Researcher: The target is a DUF4145 domain-containing protein from Bacteroidales.

Target sequence: MMDIDVFVARIENFTEITASEAIPFFGYYLTKIKNNTSFTAKDIEECFIALSIPKYSNISAYLTKAVKKKTFVKNKQGGYNISLAESRRIDEILNIPRKIVLSSNLFPLELFDGTRDYLRKTARQAILCYDIEAYDACLVMVRRILETLIIELFEKKGISERIKNANGYYMFCGDLIDELLKEKILWTIGRNTVQALPSIKTKGDLSAHNRRFNAKKSDIDQLKDGLRITIEELIHLIDYSIH

Starting minibinder: MKEAIKIIDNYFEGKITLSEAIRKLKEQGFTESEIEIVVKTLKKLQAFKPDKEDMKDLIEYFFEYYNR

This is the structural model for those sequences.
Amino acid sequence: MMDIDVFVARIENFTEITASEAIPFFGYYLTKIKNNTSFTAKDIEECFIALSIPKYSNISAYLTKAVKKKTFVKNKQGGYNISLAESRRIDEILNIPRKIVLSSNLFPLELFDGTRDYLRKTARQAILCYDIEAYDACLVMVRRILETLIIELFEKKGISERIKNANGYYMFCGDLIDELLKEKILWTIGRNTVQALPSIKTKGDLSAHNRRFNAKKSDIDQLKDGLRITIEELIHLIDYSIH
Amino acid sequence: MKEAIKIIDNYFEGKITLSEAIRKLKEQGFTESEIEIVVKTLKKLQAFKPDKEDMKDLIEYFFEYYNR
Repeated sequence: MMDIDVFVARIENFTEITASEAIPFFGYYLTKIKNNTSFTAKDIEECFIALSIPKYSNISAYLTKAVKKKTFVKNKQGGYNISLAESRRIDEILNIPRKIVLSSNLFPLELFDGTRDYLRKTARQAILCYDIEAYDACLVMVRRILETLIIELFEKKGISERIKNANGYYMFCGDLIDELLKEKILWTIGRNTVQALPSIKTKGDLSAHNRRFNAKKSDIDQLKDGLRITIEELIHLIDYSIH
Repeated sequence: MKEAIKIIDNYFEGKITLSEAIRKLKEQGFTESEIEIVVKTLKKLQAFKPDKEDMKDLIEYFFEYYNR
């Protein structure tokens, strides 16, 4: 059975609708998803409680009015069901794909123009995570972008063995940053990038050492200017146009 | 990791309960706290009907990340 918080996560802007607008979705959930034969005012109240959101003040009065409006139907035992028309309306809402227009608030996707397809995909996924306020996921994607760019720079310069451990596996982000900064002959890292990398490394290390770390928008926003500068410089050093 | 992705997909499709998903993922070597963090994070994505490839990639990245 699908949990109610998984169900409401599929509804665009559910956190912005009113309690009265939520009740038809709960009726749908109780009958179409949980397969209850009917629901009561108490069942609707329990949906509000399970989601920890403010409930409608008089659910019984709502249900009486909803029957008059033919949103719900009442059975002989005093329970309620969703009407066919309202069920179809909610079916349509749940089947409409949410369009997301990616912003430039993290970084513009265009920074990755001319790079590899998998880098552009990962960058798109990072922007998506930021835009939907999934900041833990955003940090994971940011770390993966940096790991990939550093690895590709070392591979492009033919020195990838320097970033492999004794077992032949590539190092993780913090060690990759350290190796990037150690090389002084094959490239020069700009001062702004050198200044940006310690906080990016610190955020990555904190996440790796504290599984309960819960990233906030401010954690990302403190990094994003330095992140953009770092990405631009790494892409420049790799020089995807030559290969 | 393919099995972990399938277990997560089954949970979000309503085919198994959260308790069943946790049990199966523990058999794959993940801790309950890792599983809960990953599931919480992935719930934020559900409203956008994520592309199946995006969902697969993000599940894989999260478990690699939190398993370090």

Modeller: All structures and binding outcomes here are computed predictions, not experimental measurements.

Researcher: Characterise the effect of the binder swap F12L.

Modeller: Unfavourable: predicted binding suffers. Phe12, in the first helix, rests against target Val6, while leucine finds no steady partner, perhaps for lack of reach. Neighbouring Tyr11 also loses packing against target Asp3 and Val6.

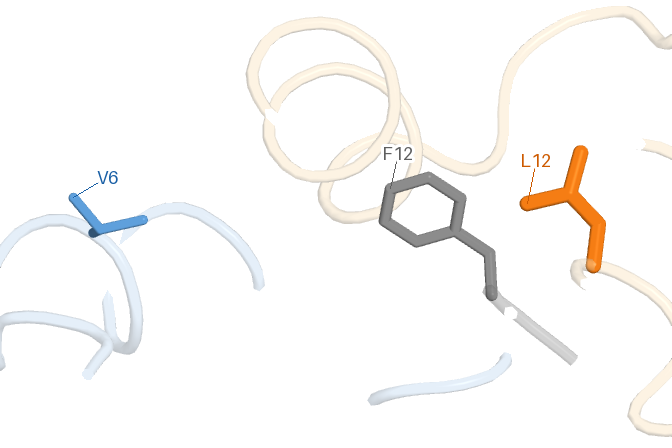
F12L beside target Val6, with the old side chain gray, the new one orange and target residues blue. Throughout, dashed lines are the polar contacts of just the one model drawn; some don't hold up in repeat predictions, and the text doesn't count them.

Researcher: Up, down or flat for D54W/L58V?

Modeller: Predicted binding goes down. In the fourth helix, Trp54 packs against target Gln125 and Leu128 but gives up aspartate's salt bridge to Arg124 and hydrogen bond to Gln125. The shorter Val58 loses leucine's contacts with target Cys129 and Met141. Either swap could be responsible.

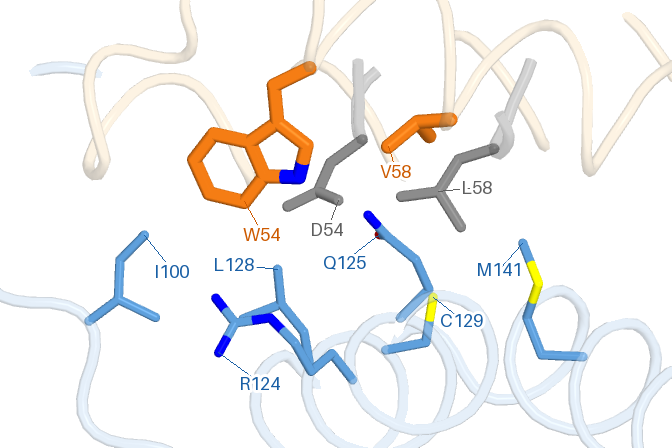
D54W/L58V with target Arg124, Gln125, Leu128, Cys129 and Met141.

Researcher: Does K43H lose affinity?

Modeller: No, predicted affinity is preserved. In the third helix, histidine trades lysine's salt bridge with target Asp5 for packing on Val6. Binder Lys40 takes over the bridge, which may compensate.

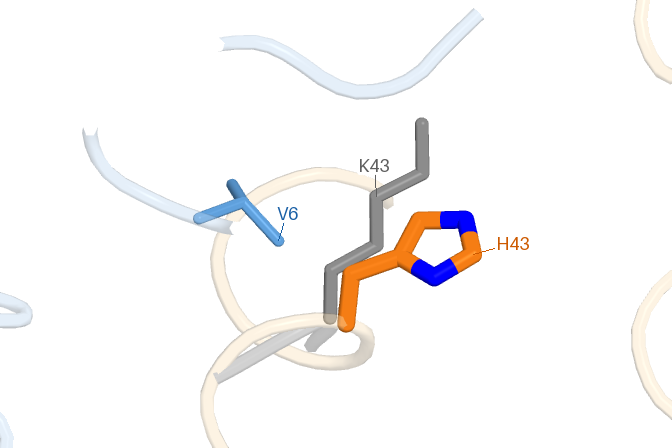
K43H near target Val6, with the old binder laid onto the new pose.

Researcher: Rate K49D/R68N.

Modeller: Most likely harmful to predicted binding. In the loop before the fourth helix, Asp49 touches target Pro97 but lacks lysine's hydrogen bond to the Leu94 backbone. At the binder's tail, Asn68 still contacts target Phe172 but loses the salt bridge to Glu147. Their separate costs are unclear.

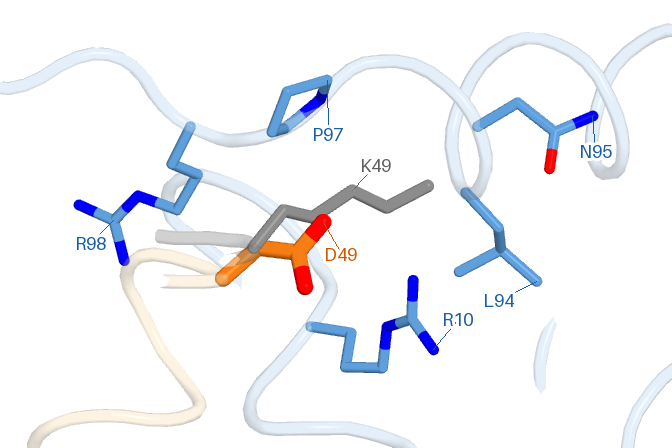
K49D with target Leu94, Pro97 and Arg98.

Researcher: What is the effect of R68F?

Modeller: Unfavourable, by the prediction. Arg68 pairs with target Glu147 and packs on Phe172, whereas phenylalanine makes no steady contact. Removing a positive charge near target Arg143 apparently does not repay those losses.

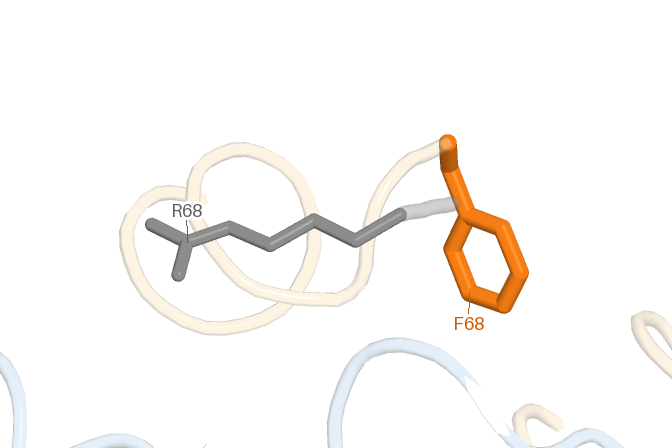
R68F, with the old binder laid onto the new pose and no target residue close enough to draw.

Researcher: Which way does binding move with F12Y/R68W?

Modeller: Down, as modelled. Tyr12 loses target Val6. Trp68 spreads over target Arg143, Glu147, Phe172 and Ala208, but cannot form a salt bridge. Every candidate replacing Arg68 has lost that bridge and fared worse, suggesting the charge matters, though Tyr12 may contribute here.

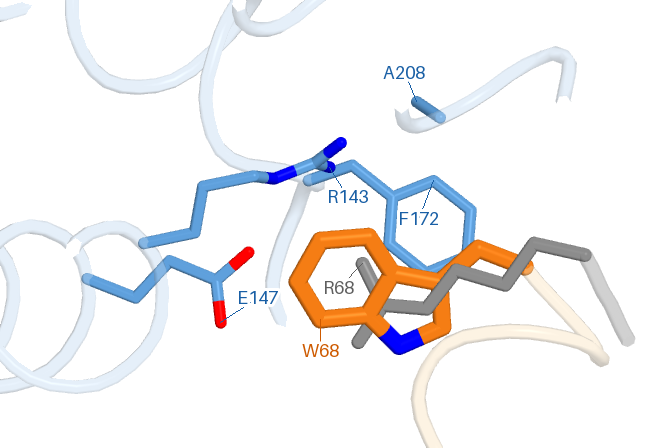
R68W with target Arg143, Glu147, Phe172 and Ala208.

Researcher: Does F48N/Y61S cost affinity?

Modeller: No, it gains predicted affinity and becomes the reference. At the end of the third helix, Asn48 keeps phenylalanine's contact with target Ile100 but drops Ile132. In the fourth, Tyr61 packs on target Met141 and Arg144; serine retains Met141 and adds hydrogen bonds to Gln125 and Arg144. Shedding bulky rings may let the helices seat better, but neither swap is isolated.

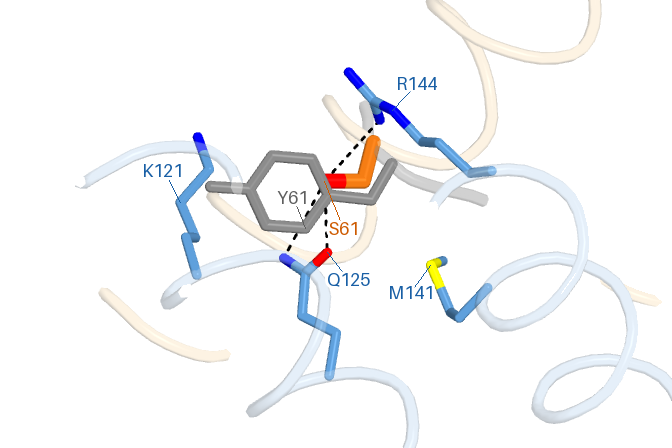
Y61S with target Lys121, Gln125, Met141 and Arg144, the old binder laid onto the new pose.

Researcher: How would you rate Y66F?

Modeller: Most likely beneficial to modelled binding, so it joins the reference. Near the end of the fourth helix, tyrosine only grazes target Val140, while phenylalanine packs against it. Dropping the hydroxyl plausibly suits that nonpolar surface, although binder Phe62 loses its own Val140 contact.

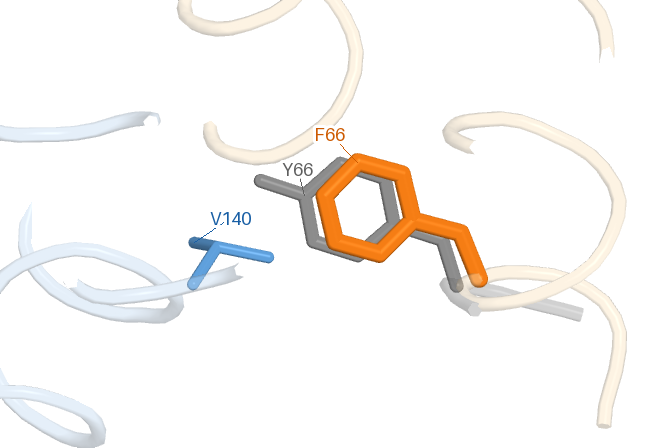
Y66F beside target Val140.

Researcher: Characterise P50A/F62L.

Modeller: Favourable: predicted binding improves, and both swaps enter the reference. In the loop, Ala50 packs on target Ile100, which proline only brushes, and binder Asp51 gains a backbone hydrogen bond with target Arg98. Leu62 keeps phenylalanine's contacts with target Ala137 and Met141 and adds Val140. A freer loop, a better hydrophobic fit or both could explain the gain.

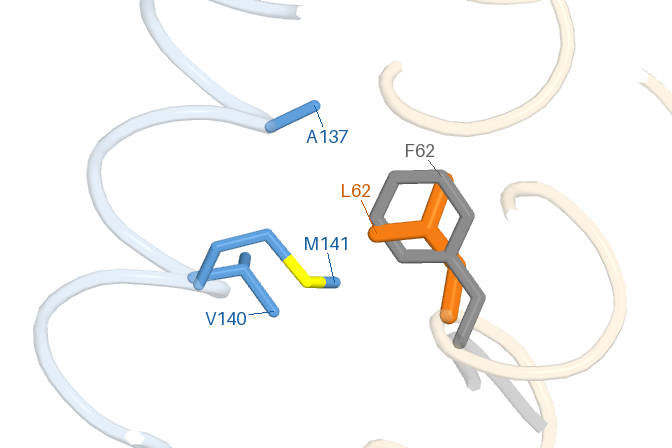
F62L with target Ala137, Val140 and Met141.

Researcher: Up, down or flat for L18E/K49R?

Modeller: Flat, in the prediction. Position 18, in the second helix, has no steady target contact either way. Arg49 keeps lysine's backbone hydrogen bond with target Arg98, bonds to the Ile96 backbone and reaches Glu92 and Asn95, but brings its charge near Arg98.

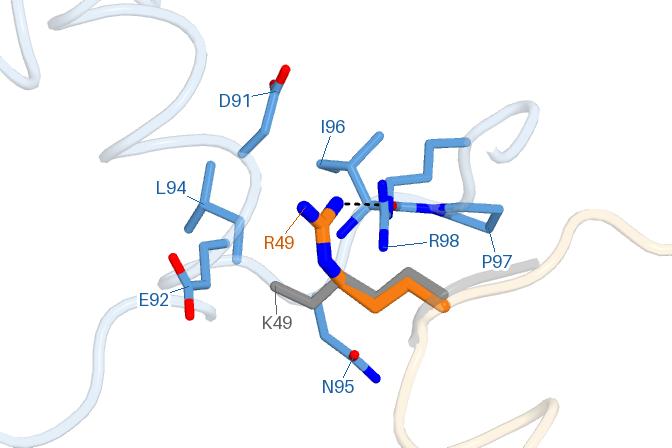
K49R with target Glu92, Asn95, Ile96 and Arg98.

Researcher: Does K49R alone lose affinity?

Modeller: No, computed affinity holds, and the reference keeps lysine. Arginine makes much the same new contacts. Repulsion from target Arg98 may offset them, as may the loss, in both candidates, of binder Lys44's salt bridge to target Glu133.

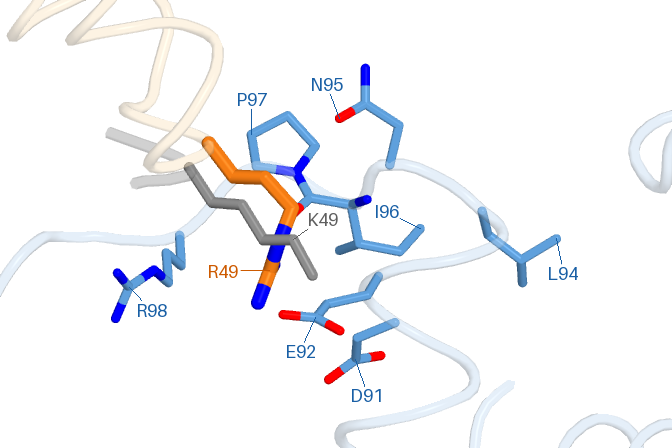
K49R alone with target Glu92, Asn95, Ile96 and Arg98.

Researcher: Rate S19R.

Modeller: Most likely neutral for predicted binding. Neither serine nor arginine at this second-helix position steadily touches the target.

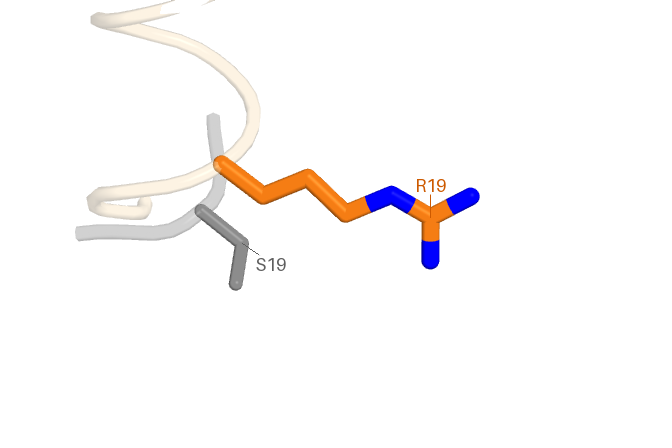
S19R, with no target residue close enough to draw.

Researcher: What does E53P/S61G do?

Modeller: Predicted binding is essentially unaltered. Early in the fourth helix, Pro53 gives up glutamate's salt bridge to target Lys99. Gly61 loses serine's hydrogen bonds to target Gln125 and Arg144. New contacts from binder Asp54 and Leu58 may compensate, or smallness at 61 may matter more than a hydroxyl.

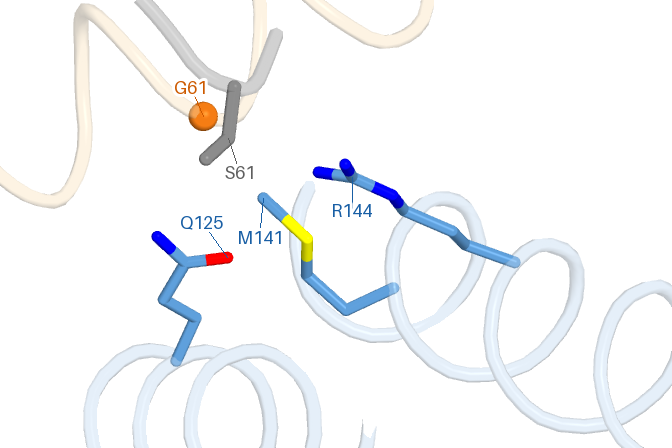
S61G with target Gln125, Met141 and Arg144.

Researcher: Which way does T41M/E64D move binding?

Modeller: The prediction is flat. In the third helix, Met41 adds target Ala134 to threonine's contact with Ala137. In the fourth, Asp64 loses glutamate's salt bridge to target Arg144, probably because it is shorter. The effects may cancel, or both may be small.

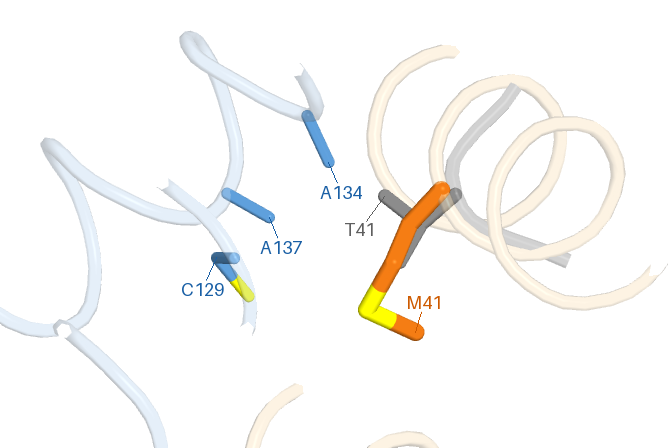
T41M with target Cys129, Ala134 and Ala137.

Researcher: Is affinity lost with K44R/Y65F?

Modeller: No, it is expected to hold. Arg44 preserves lysine's packing and salt bridge to target Glu133, adding a hydrogen bond to the Ile132 backbone. Phe65 still packs on target Val140 and Arg144 but lacks tyrosine's hydrogen bonds to Arg143 and Glu147, so that hydroxyl seems dispensable in this pairing.

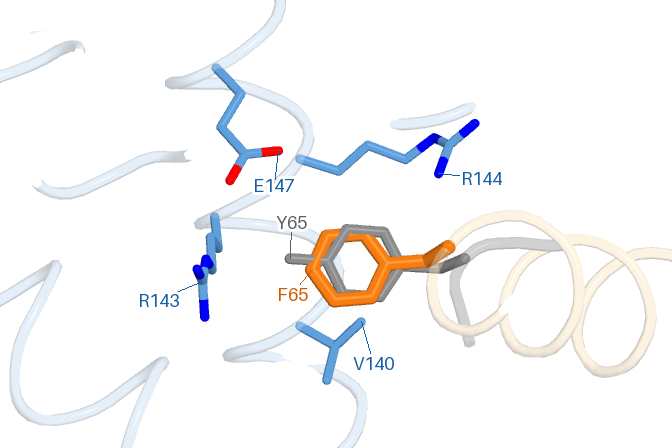
Y65F with target Val140, Arg143, Arg144 and Glu147.

Researcher: Rate E32D/L45Y.

Modeller: Most likely harmful to computed binding. Both lie in the third helix, where position 32 has no steady target contact either way. Tyr45 adds target Leu128 to leucine's contact with Ile132, but binder Lys44 loses its salt bridge and Asp51 its hold on target Arg98. The larger ring may displace nearby residues, though it is not tested alone.

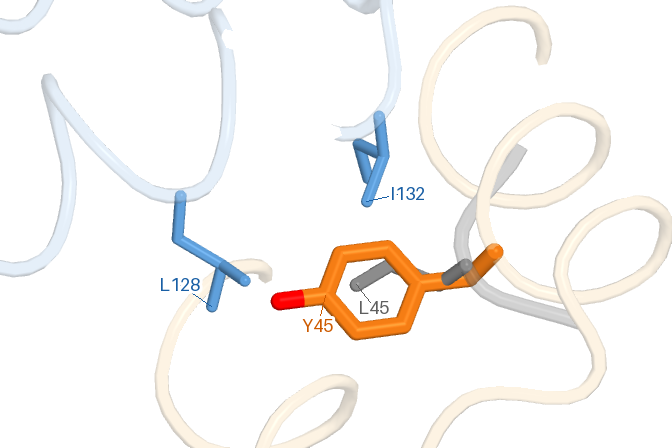
L45Y with target Leu128 and Ile132.

Researcher: Characterise K40V/F66W.

Modeller: Neutral: predicted binding is about the same. Val40 loses lysine's salt bridge to target Asp136 and hydrogen bond to Asn214, and Trp66 only skims target Val140, where phenylalanine packs. The contacts do not explain why these losses are tolerated.

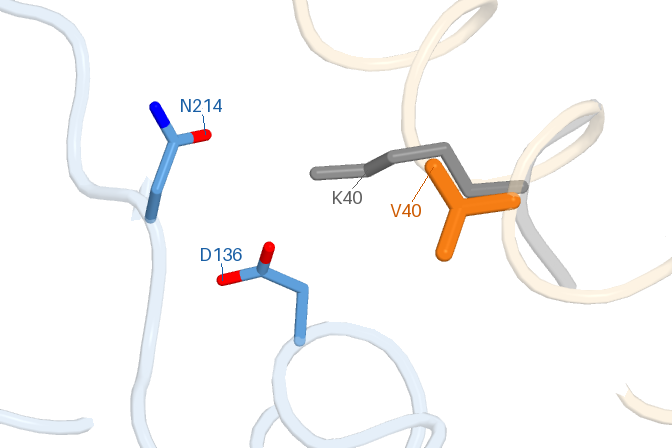
K40V with target Asp136 and Asn214.

Researcher: Which design is best overall?

Modeller: The reference carrying F48N/P50A/Y61S/F62L/Y66F. Its predicted binding is far better than the starting design's, and its interface is modelled with confidence.

Final sequence: MKEAIKIIDNYFEGKITLSEAIRKLKEQGFTESEIEIVVKTLKKLQANKADKEDMKDLIESLFEYFNR

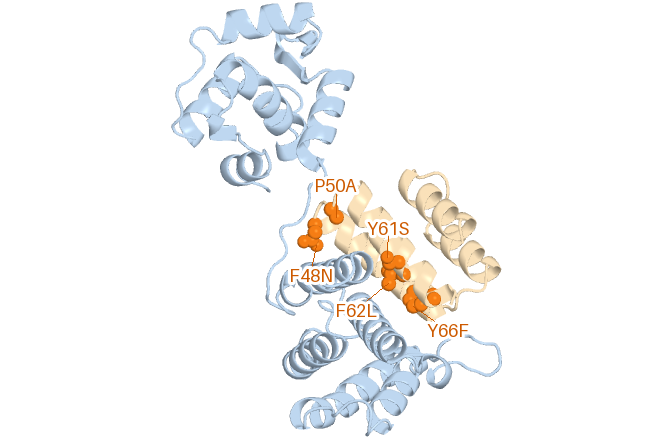
The final complex, with the target pale blue, the binder pale orange and side chains that differ from the start as orange spheres.

Researcher: What does this target want from a binder?

Modeller: The predictions favour an interface carried by the third and fourth helices and the loop between them. At its centre are nonpolar side chains of fitting size: Leu45 on target Ile132, Leu58 on Cys129, Leu62 on Ala137, Val140 and Met141, and rings at 65 and 66 on Val140. They also favour smaller residues at 48 and 61, and alanine at 50 against target Ile100, though these arrive in paired swaps. Backbone hydrogen bonds tie binder Lys49 and Asp51 to target Arg98.

Around that centre, charges complement the target: acidic residues at 51, 53 and 54 face its Lys99, and Lys44 meets its Glu133. The best-supported charge is Arg68, paired with target Glu147, while the salt bridges from 40, 53 and 64 can go in the combinations tried.

The predictions discourage replacing Arg68 with an uncharged residue, and cast doubt on large rings at 45 or 54, shortening Leu58, aspartate at 49 and, in the starting design, replacing Phe12. Extra contacts alone, as with Arg49, bring no predicted gain.